# Nanobody variants at a loop-rich site on tomato STIG1

A loop phenylalanine, next to an arginine, lies at the centre of the site that a 120-residue nanobody occupies on Protein STIG1 from Solanum lycopersicum. All structures and effects on binding described here are computed, not measured in a laboratory.

Target sequence: SVTNHTYSTTNSYTNVALSARKVVFPPPRQLGKDNSDDDDLICKTCKRLSEHRTCCFNYFCVDLFTNRFNCGSCGLVCIVGTRCCGGICVDIKKDNGNCGKCNNVCSPGQNCSFGLCVSA

Starting nanobody: ELQLVESGGGLVQAGGSLTVSCAASGDISSLFVVGWSRQAPGKERELVAEIFRGGFTDYADTVKGRFTISRDNAKNTLYLQMNSLKPEDTAMYYCAALRVFGVDDTPDHWGQGTQVTVSG

The predicted pose of the binder on its target:
């Protein structure tokens, strides 16, 4: 179950992939503590609009393609200095396919340097 | 409402050390993530260091090994210990927090900042 309230100081993924690490989410707010039905409705309708959205930790409807703390899957946090582009954590200062911003592809013969496409 | 107030900025010689502090008006241990961002003149604001509710920390590559983020939950205070300071560390340093994990992945509370100037 992904509803585990225990913190973990070790990530459950290897550190070689995608500049990301899995973070066990801190204890969630208790369902029904504030007597609100809004959280239940949000999760029930979450995927109606987009397959990229999912209900994470039974509380939050997030866009897995853009959310830094849920990039590609719930709780997959992009490290400092990276951004979630299409569900993948990328360094926009170096990535030729996401230079300066997501989906900014450098032309052939150019490389991304400090977030700008420049001729080699 | 959560308020964040930075202090401890000032002028320091290159190679020196400085600690900046951020006093929170509420329980800092309950914040999903709290951290430090900086903005130098003419540059975009950048995330420098962050600490998650479970104690997990992360740093920008440019400050790893020189800066240490920590918090004192009893005093509701966040710290950034900055060692081996360089002129390029000159910036306004902001304390920022995201109170609740959810759809948002950017801080919802910011302090007004404290200036750090590194000479030499």
């Amino acid at each position: 179950s992904v509803t585990n309230h225990t913190y973990s100081t070790t990530n459950s993924y290897t550190n070689v992939a995608l500049s990301a690490r899995k973070v066990v989410f801190p204890p969630p707010r208790q369902l029904g503590k504030d007597n609100s039905d809004d959280d239940d409705l949000i999760c029930k309708t979450c995927k109606r609009l987009s397959e990229h959205r999912t209900c994470c930790f039974n509380y939050f409807c997030v866009d897995l393609f853009t959310n830094r703390f849920n990039c590609g899957s719930c709780g997959l946090v992009c490290i400092v200095g990276t951004r979630c582009c299409g569900g993948i954590c990328v360094d926009i200062k170096k990535d030729n396919g996401n230079c300066g911003k997501c989906n900014n592809v450098c032309s052939p013969g150019q490389n991304c340097s400090f977030g700008l496409c420049v001729s080699a | 409402e959560l308020q964040l107030v930075e202090s401890g900025g000032g002028l320091v010689q290159a190679g020196g050390s400085l600690t900046v502090s951020c006093a929170a008006s509420g329980d800092i241990s309950s914040l999903f993530v709290v951290g430090w961002s900086r903005q130098a003149p003419g540059k975009e604001r950048e995330l420098v260091a962050e600490i998650f509710r479970g104690g997990f920390t992360d740093y920008a590559d440019t400050v790893k090994g020189r800066f240490t983020i920590s918090r004192d939950n009893a005093k509701n205070t966040l710290y950034l210990q900055m060692n081996s300071l360089k002129p390029e560390d000159t910036a306004m340093y902001y304390c920022a927090a995201l109170r609740v994990f959810g759809v948002d992945d950017t801080p919802d509370h910011w302090g007004q900042g404290t200036q750090v100037t590194v000479s030499g």

Numbering is sequential along each chain and follows no antibody scheme. In the starting design, which is the first lead, that phenylalanine, target Phe69, touches all three binding loops of the nanobody: Phe32 in CDR1, Phe52 in CDR2, and Leu98 and Asp105 in CDR3. Binder Glu50 forms a salt bridge with target Arg68 and joins framework Leu47 against target Val80.

## The CDR2 and CDR3 flanks

The variant p.Phe56Tyr/Asp104Gly replaces Phe56, which has no steady target contact, and Asp104, which grazes target Phe69. Our model suggests that the pair has little effect on recognition of the target. Tyr56 hydrogen-bonds to target Arg21 and rests against Val23, but the added contacts bring no net benefit, and neither mutation is kept.

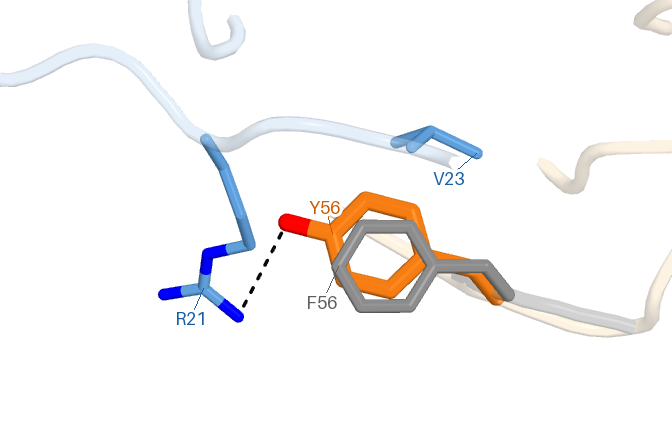
The p.Phe56Tyr mutation beside target Arg21 and Val23, with the old side chain in gray, the new one in orange and target residues in blue. Here and below, any dashes link polar atoms that lie close in one sampled model; the description keeps to bonds found in a majority of the models.

In p.Phe101Met/Asp105Leu, the outgoing Phe101 lies against target Phe25, Phe57, Phe60 and Asn70, while Asp105 contacts target Asn67 to Phe69 and hydrogen-bonds to the Arg68 backbone. Under this variant, interaction with the target is predicted to be essentially unaffected, so the lead stands. In a shifted pose, Met101 meets target Phe60, Val62 and Phe69, and Leu105 keeps Asn67 and Phe69 without the hydrogen bond. New nonpolar packing may offset the losses.

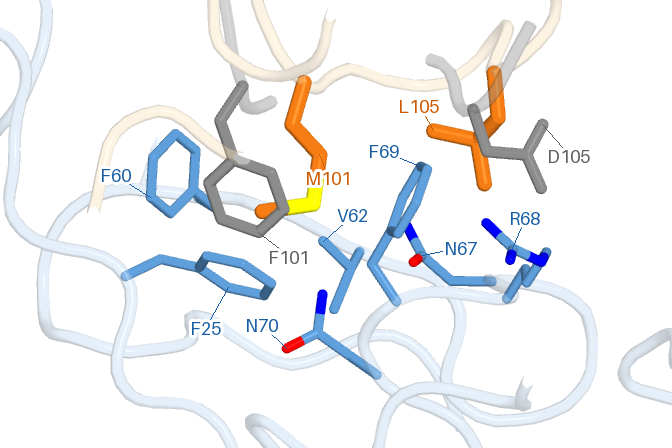
The p.Phe101Met/Asp105Leu mutations among target Phe25, Phe60, Val62 and Asn67 to Asn70.

The variant p.Asp58Ser/Phe101Ser removes the same ring along with Asp58, which forms a salt bridge with target Arg21 and a hydrogen bond to the Val80 backbone. Here the binder's predicted hold on the target is stronger, and the variant becomes the current lead. Ser58 preserves the backbone bond, Ser101 only brushes the target, and a shift in pose brings binder Phe52 onto target Phe25 and Val77. Smaller side chains may let CDR2 settle better, although the two effects cannot be separated.

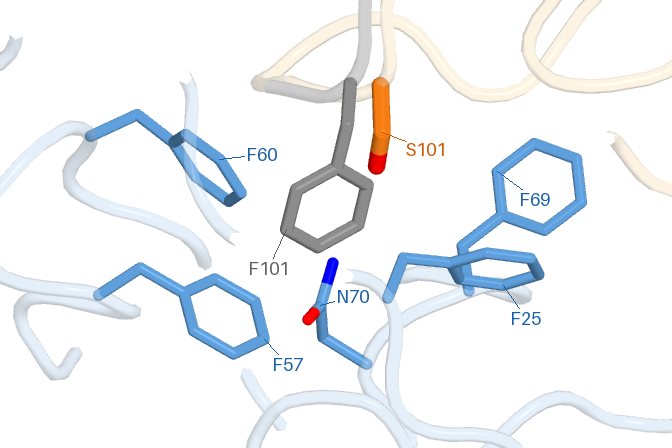
The p.Phe101Ser mutation with target Phe25, Phe57, Phe60, Phe69 and Asn70.

## The surface around target Phe25 and Phe69

The mutations p.Phe32Ile/Phe56Gln replace two rings: Phe32 touches target Phe25 and Phe69, and Phe56 now lies against target Arg21 and Ile79. What they produce in the model is much weaker binding. The nanobody cannot be placed reliably, so no new contacts can be read. Loss of aromatic packing at either position is a plausible cause.

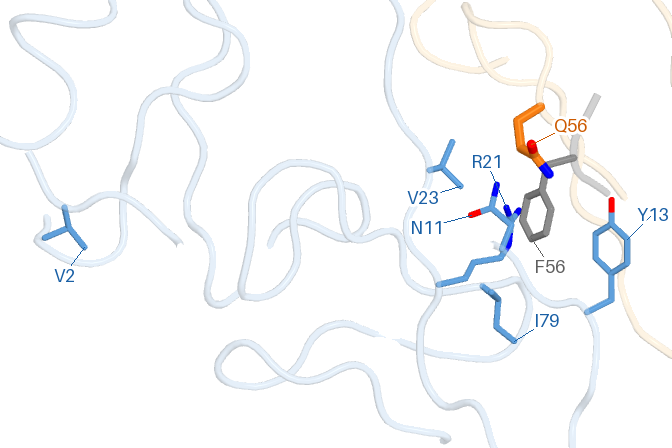
The p.Phe56Gln mutation with target residues including Arg21, Val23 and Ile79.

In p.Phe52Leu/Asp105Ala, the original Phe52 contacts target Phe25, Phe69 and Val77, and Asp105 bonds to the target Arg68 backbone. Relative to the current lead, the pair is predicted to disfavour complex formation. Leu52 keeps all three partners, but Ala105 touches only Phe69, and the shifted pose loses the backbone hydrogen bond from binder Val103 to target Asn67. Reduced side-chain surface and the missing bonds could both contribute.

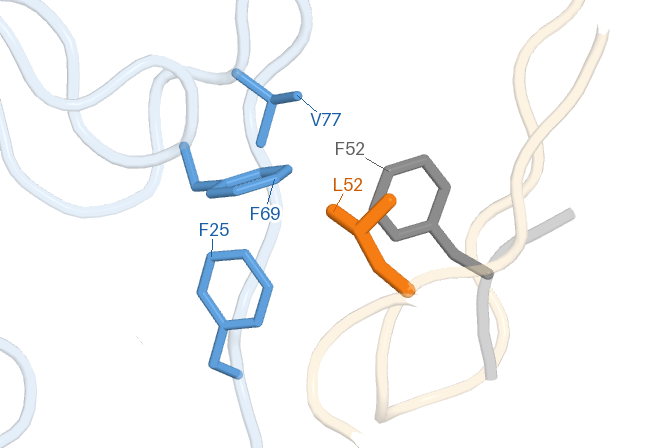
The p.Phe52Leu mutation with target Phe25, Phe69 and Val77.

The variant p.Gly54Trp/Ser58Val alters Gly54, which skims target Val2 and Phe25, and Ser58, which bonds to the target Val80 backbone. Our model suggests that it severely hinders recognition of the target, and no dependable pose emerges. Tryptophan may crowd the loop and valine cannot supply the side-chain hydrogen bond, but this pair does not distinguish the two explanations.

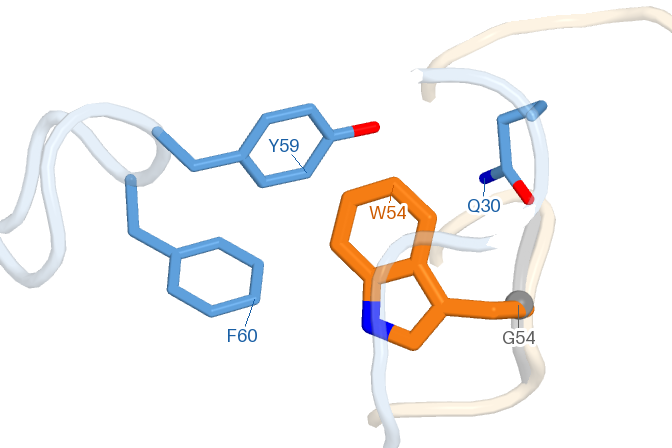
The p.Gly54Trp mutation with target Gln30, Tyr59 and Phe60, the old binder superposed on the new pose.

## CDR3 against target Phe60 and Phe69

The single mutation p.Leu98Lys replaces a leucine resting on target Phe69. Under this variant, interaction with the target is expected to be favoured, and Lys98 joins the two serines in the current lead. Lysine still lies against Phe69, presumably through its methylene chain. The pose shifts so that binder Val100 reaches target Phe60, while binder Phe52 leaves target Phe25. No salt bridge appears for Lys98, so the gain may reflect better seating of CDR3.

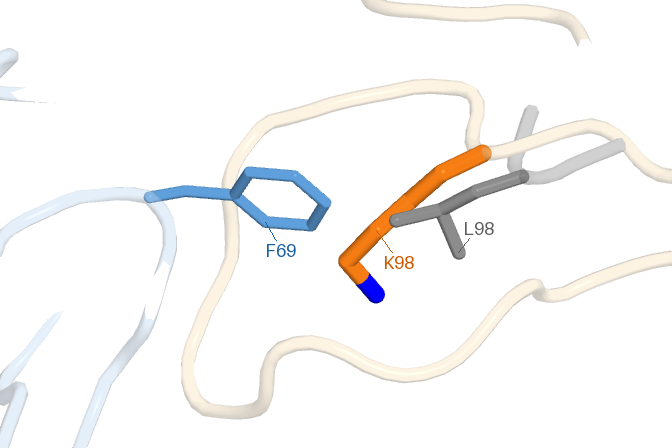
The p.Leu98Lys mutation beside target Phe69.

With p.Asp105Phe, a ring replaces the aspartate that touches target Arg68 and Phe69 and bonds to the Arg68 backbone. The binder's computed hold on the target is far weaker, and its placement becomes uncertain. Leucine was tolerated here alongside Met101 in an earlier background, so the rigid bulk of the ring is a likelier cause than the lost hydrogen bond alone.

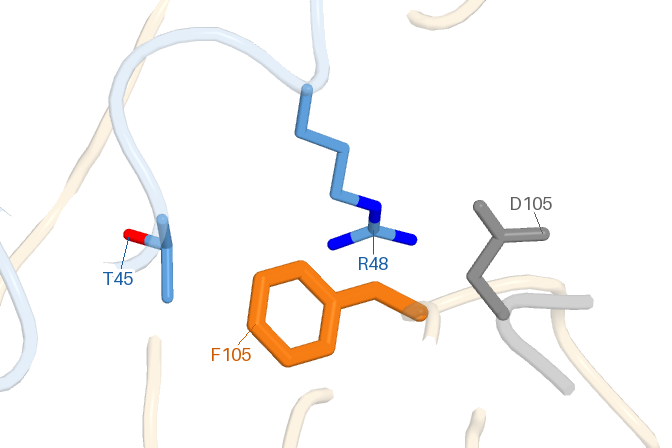
The p.Asp105Phe mutation with target Thr45 and Arg48, the old binder superposed on the new pose.

The variant p.Lys98Ala/Val100Gly trims side chains that contact target Phe69 and Phe60, respectively. What it produces is much weaker predicted binding. Ala98 still touches Phe69, but Gly100 loses Phe60, and the shifted binder gives up hydrogen bonds to target Asn67 and Asn70. Less packing and a more flexible backbone may together unsettle CDR3.

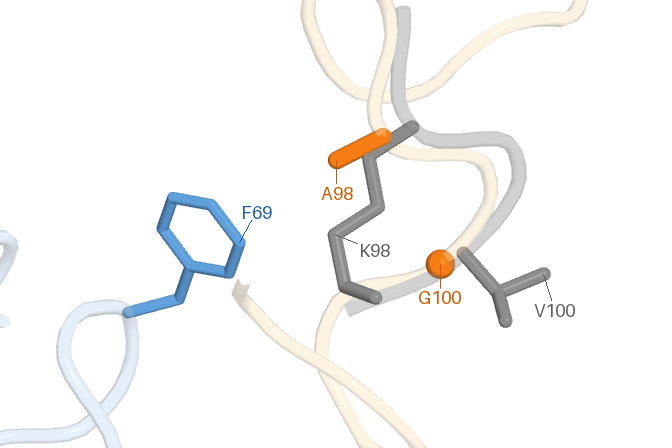
The p.Lys98Ala/Val100Gly mutations with target Phe69, the old binder superposed on the new pose.

## The rim of the site

In p.Gly54Asn/Val100His, Gly54 starts without a steady partner and Val100 sits on target Phe60. Relative to the current lead, the pair seems to leave modelled complex formation about the same, and it is not adopted. Asn54 reaches target Phe25, and His100 adds target Pro28 and Leu31. Loss of the bond between binder Val103 and target Asn67 may cancel these gains.

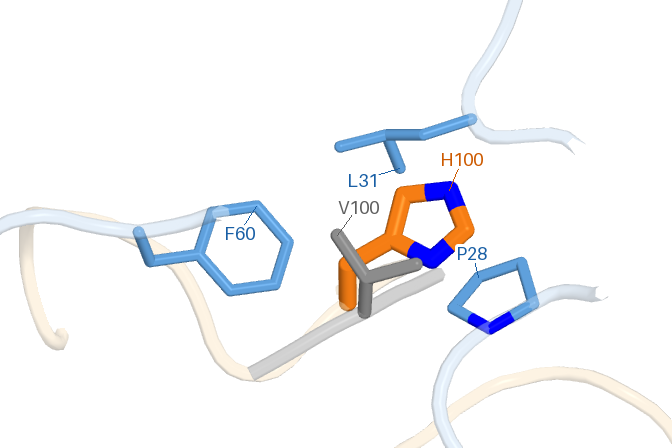
The p.Val100His mutation with target Pro28, Leu31 and Phe60.

The variant p.Gly54Asn/Pro107Tyr changes two residues that both lack steady target contacts. Our model suggests that it enhances recognition of the target, and both mutations enter the current lead. The pose adjusts, with Asn54 against target Phe25, binder Val103 against target Phe60, and Tyr107 just reaching target Arg68. Asn54 gave no net gain beside His100, so the benefit may depend on retaining Val100 or on an indirect effect of Tyr107.

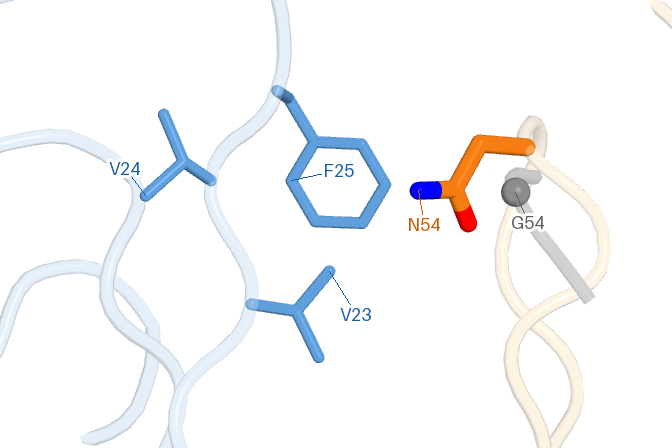
The p.Gly54Asn mutation with target Val23, Val24 and Phe25.

In p.Phe56Val/Val103Tyr, the outgoing Phe56 spans target Arg21, Val23 and Ile79, while Val103 touches target Phe60 and bonds through its backbone to Asn67. Under this variant, interaction with the target is predicted to be disfavoured. Tyr103 keeps the backbone bond and trades Phe60 for target Cys61 and a hydrogen bond to target Arg53. Val56 scarcely reaches Arg21 and Val23, so lost packing at one or both positions probably outweighs the new bond.

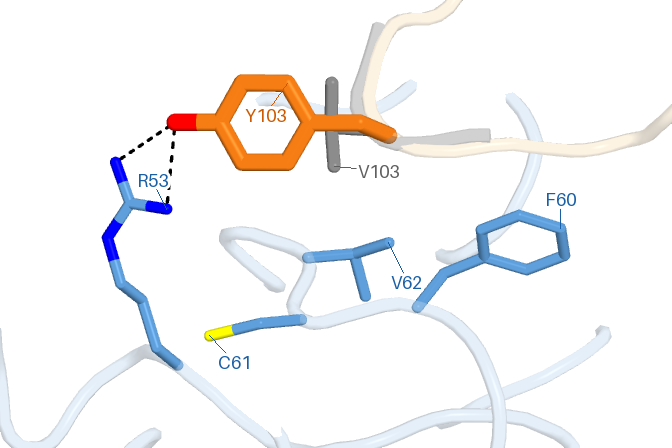
The p.Val103Tyr mutation with target Arg53, Phe60, Cys61 and Val62.

## The aromatic rings of CDR1 and CDR2

The variant p.Phe52Tyr/Val100Tyr changes Phe52, which in the current lead contacts target Phe25, Phe69 and Val77, and Val100, which contacts target Phe60. The binder's modelled hold on the target is weaker. Tyr100 adds target Pro27 and Leu31, but binder Tyr52 and Phe32 both lose Phe25, and binder Phe56 loses target Arg21 and Val23. Disturbed packing along this target loop may explain the decline.

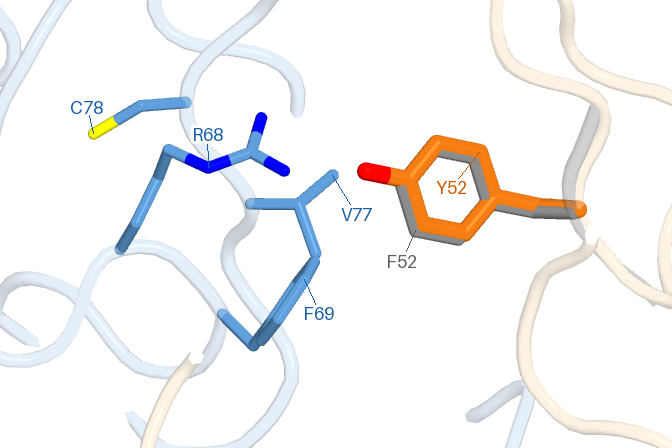
The p.Phe52Tyr mutation with target Arg68, Phe69, Val77 and Cys78, the old binder superposed on the new pose.

Alone, p.Phe52Tyr adds just a hydroxyl to the ring lying among target Phe25, Phe69 and Val77. What it produces is again weaker predicted binding. Tyr52 retains those partners, yet binder Phe56 and Ser58 lose target Ile79, and binder Val103 loses target Phe60. The polar group seems poorly suited to this nonpolar spot and could also account for the preceding result.

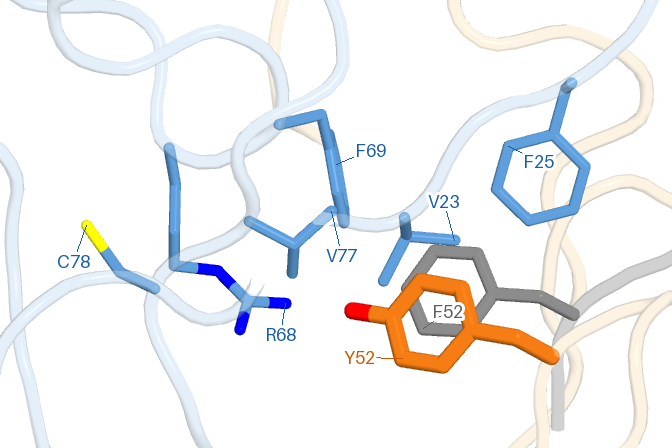
The p.Phe52Tyr mutation with target Val23, Phe25, Arg68, Phe69, Val77 and Cys78.

In p.Phe32Tyr/Val103Ser, the replaced Phe32 lies against target Phe25 and Phe69, and Val103 against target Phe60. Relative to the current lead, predicted complex formation seems largely unaffected, and neither mutation is kept. Tyr32 retains both aromatic partners and hydrogen-bonds to the target Val24 backbone. Ser103 keeps the backbone bond to target Asn67 but loses Phe60, and binder Asp105 loses its bond to target Arg68. Gains and losses appear to balance.

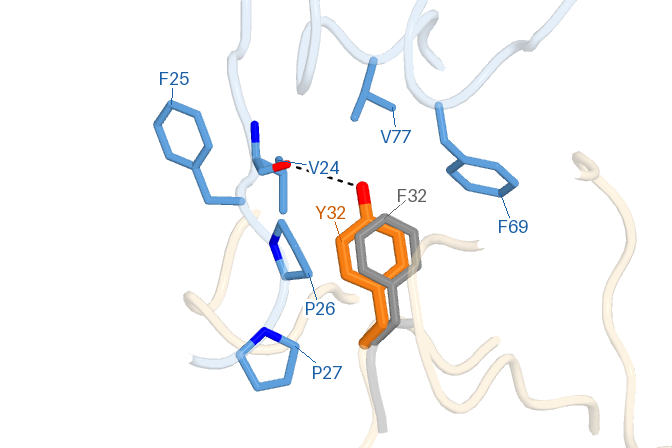
The p.Phe32Tyr mutation with target Val24 to Pro27, Phe69 and Val77.

## Contacts at target Val80 and Phe60

The mutation p.Ser58Val replaces a serine that touches target Ile79 and bonds to the Val80 backbone. Our model suggests that it greatly hinders recognition of the target, leaving no reliable pose. Valine alone is therefore enough to explain the earlier result with Trp54. Aspartate and serine both make the backbone bond, which implies that a branched, nonpolar side chain does not suit this position.

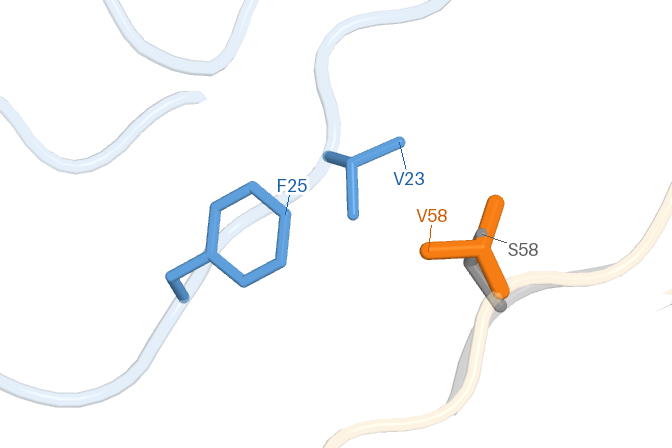
The p.Ser58Val mutation with target Val23 and Phe25, the old binder superposed on the new pose.

The mutation p.Val100Phe enlarges the side chain resting on target Phe60. Under this variant, interaction with the target is expected to be about the same, and valine stays. Phe100 keeps Phe60 and adds target Pro28 and Leu31, while binder Val103 loses Phe60, so the ring may simply redistribute packing.

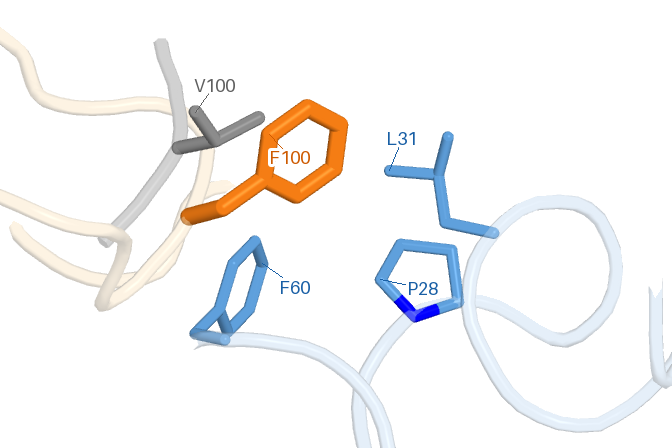
The p.Val100Phe mutation with target Pro28, Leu31 and Phe60.

## The whole interface

The best design is p.Gly54Asn/Asp58Ser/Leu98Lys/Phe101Ser/Pro107Tyr. Its predicted binding is far better than that of the starting nanobody, although confidence in the modelled interface is only moderate.

Final sequence: ELQLVESGGGLVQAGGSLTVSCAASGDISSLFVVGWSRQAPGKERELVAEIFRNGFTSYADTVKGRFTISRDNAKNTLYLQMNSLKPEDTAMYYCAAKRVSGVDDTYDHWGQGTQVTVSG

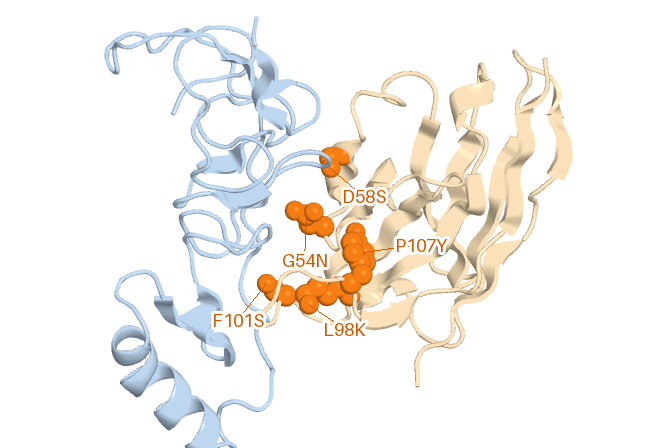
The final complex, with the target in pale blue, the binder in pale orange and side chains that differ from the start as orange spheres.

The predictions favour a binder that covers target Phe25 and Phe69 with aromatic rings: phenylalanine at binder position 52, and phenylalanine or tyrosine at 32. A ring at 56 appears to suit target Arg21, Val23 and Ile79, although that evidence comes from paired mutations. Polar anchors surround this core, with binder Ser58 bonded to the target Val80 backbone, Glu50 and Asp105 engaging target Arg68, and the Val103 backbone meeting target Asn67. In CDR3, lysine is preferred to leucine at 98, and valine at 100 suffices to reach target Phe60. Binder Ser101 is favoured together with Ser58, and Asn54 together with Tyr107.

The clearest substitutions to avoid are valine at 58, phenylalanine at 105 and, less severely, tyrosine at 52. The predictions also argue against trimming 98 and 100 together, and extra contacts at the rim do not by themselves improve computed binding.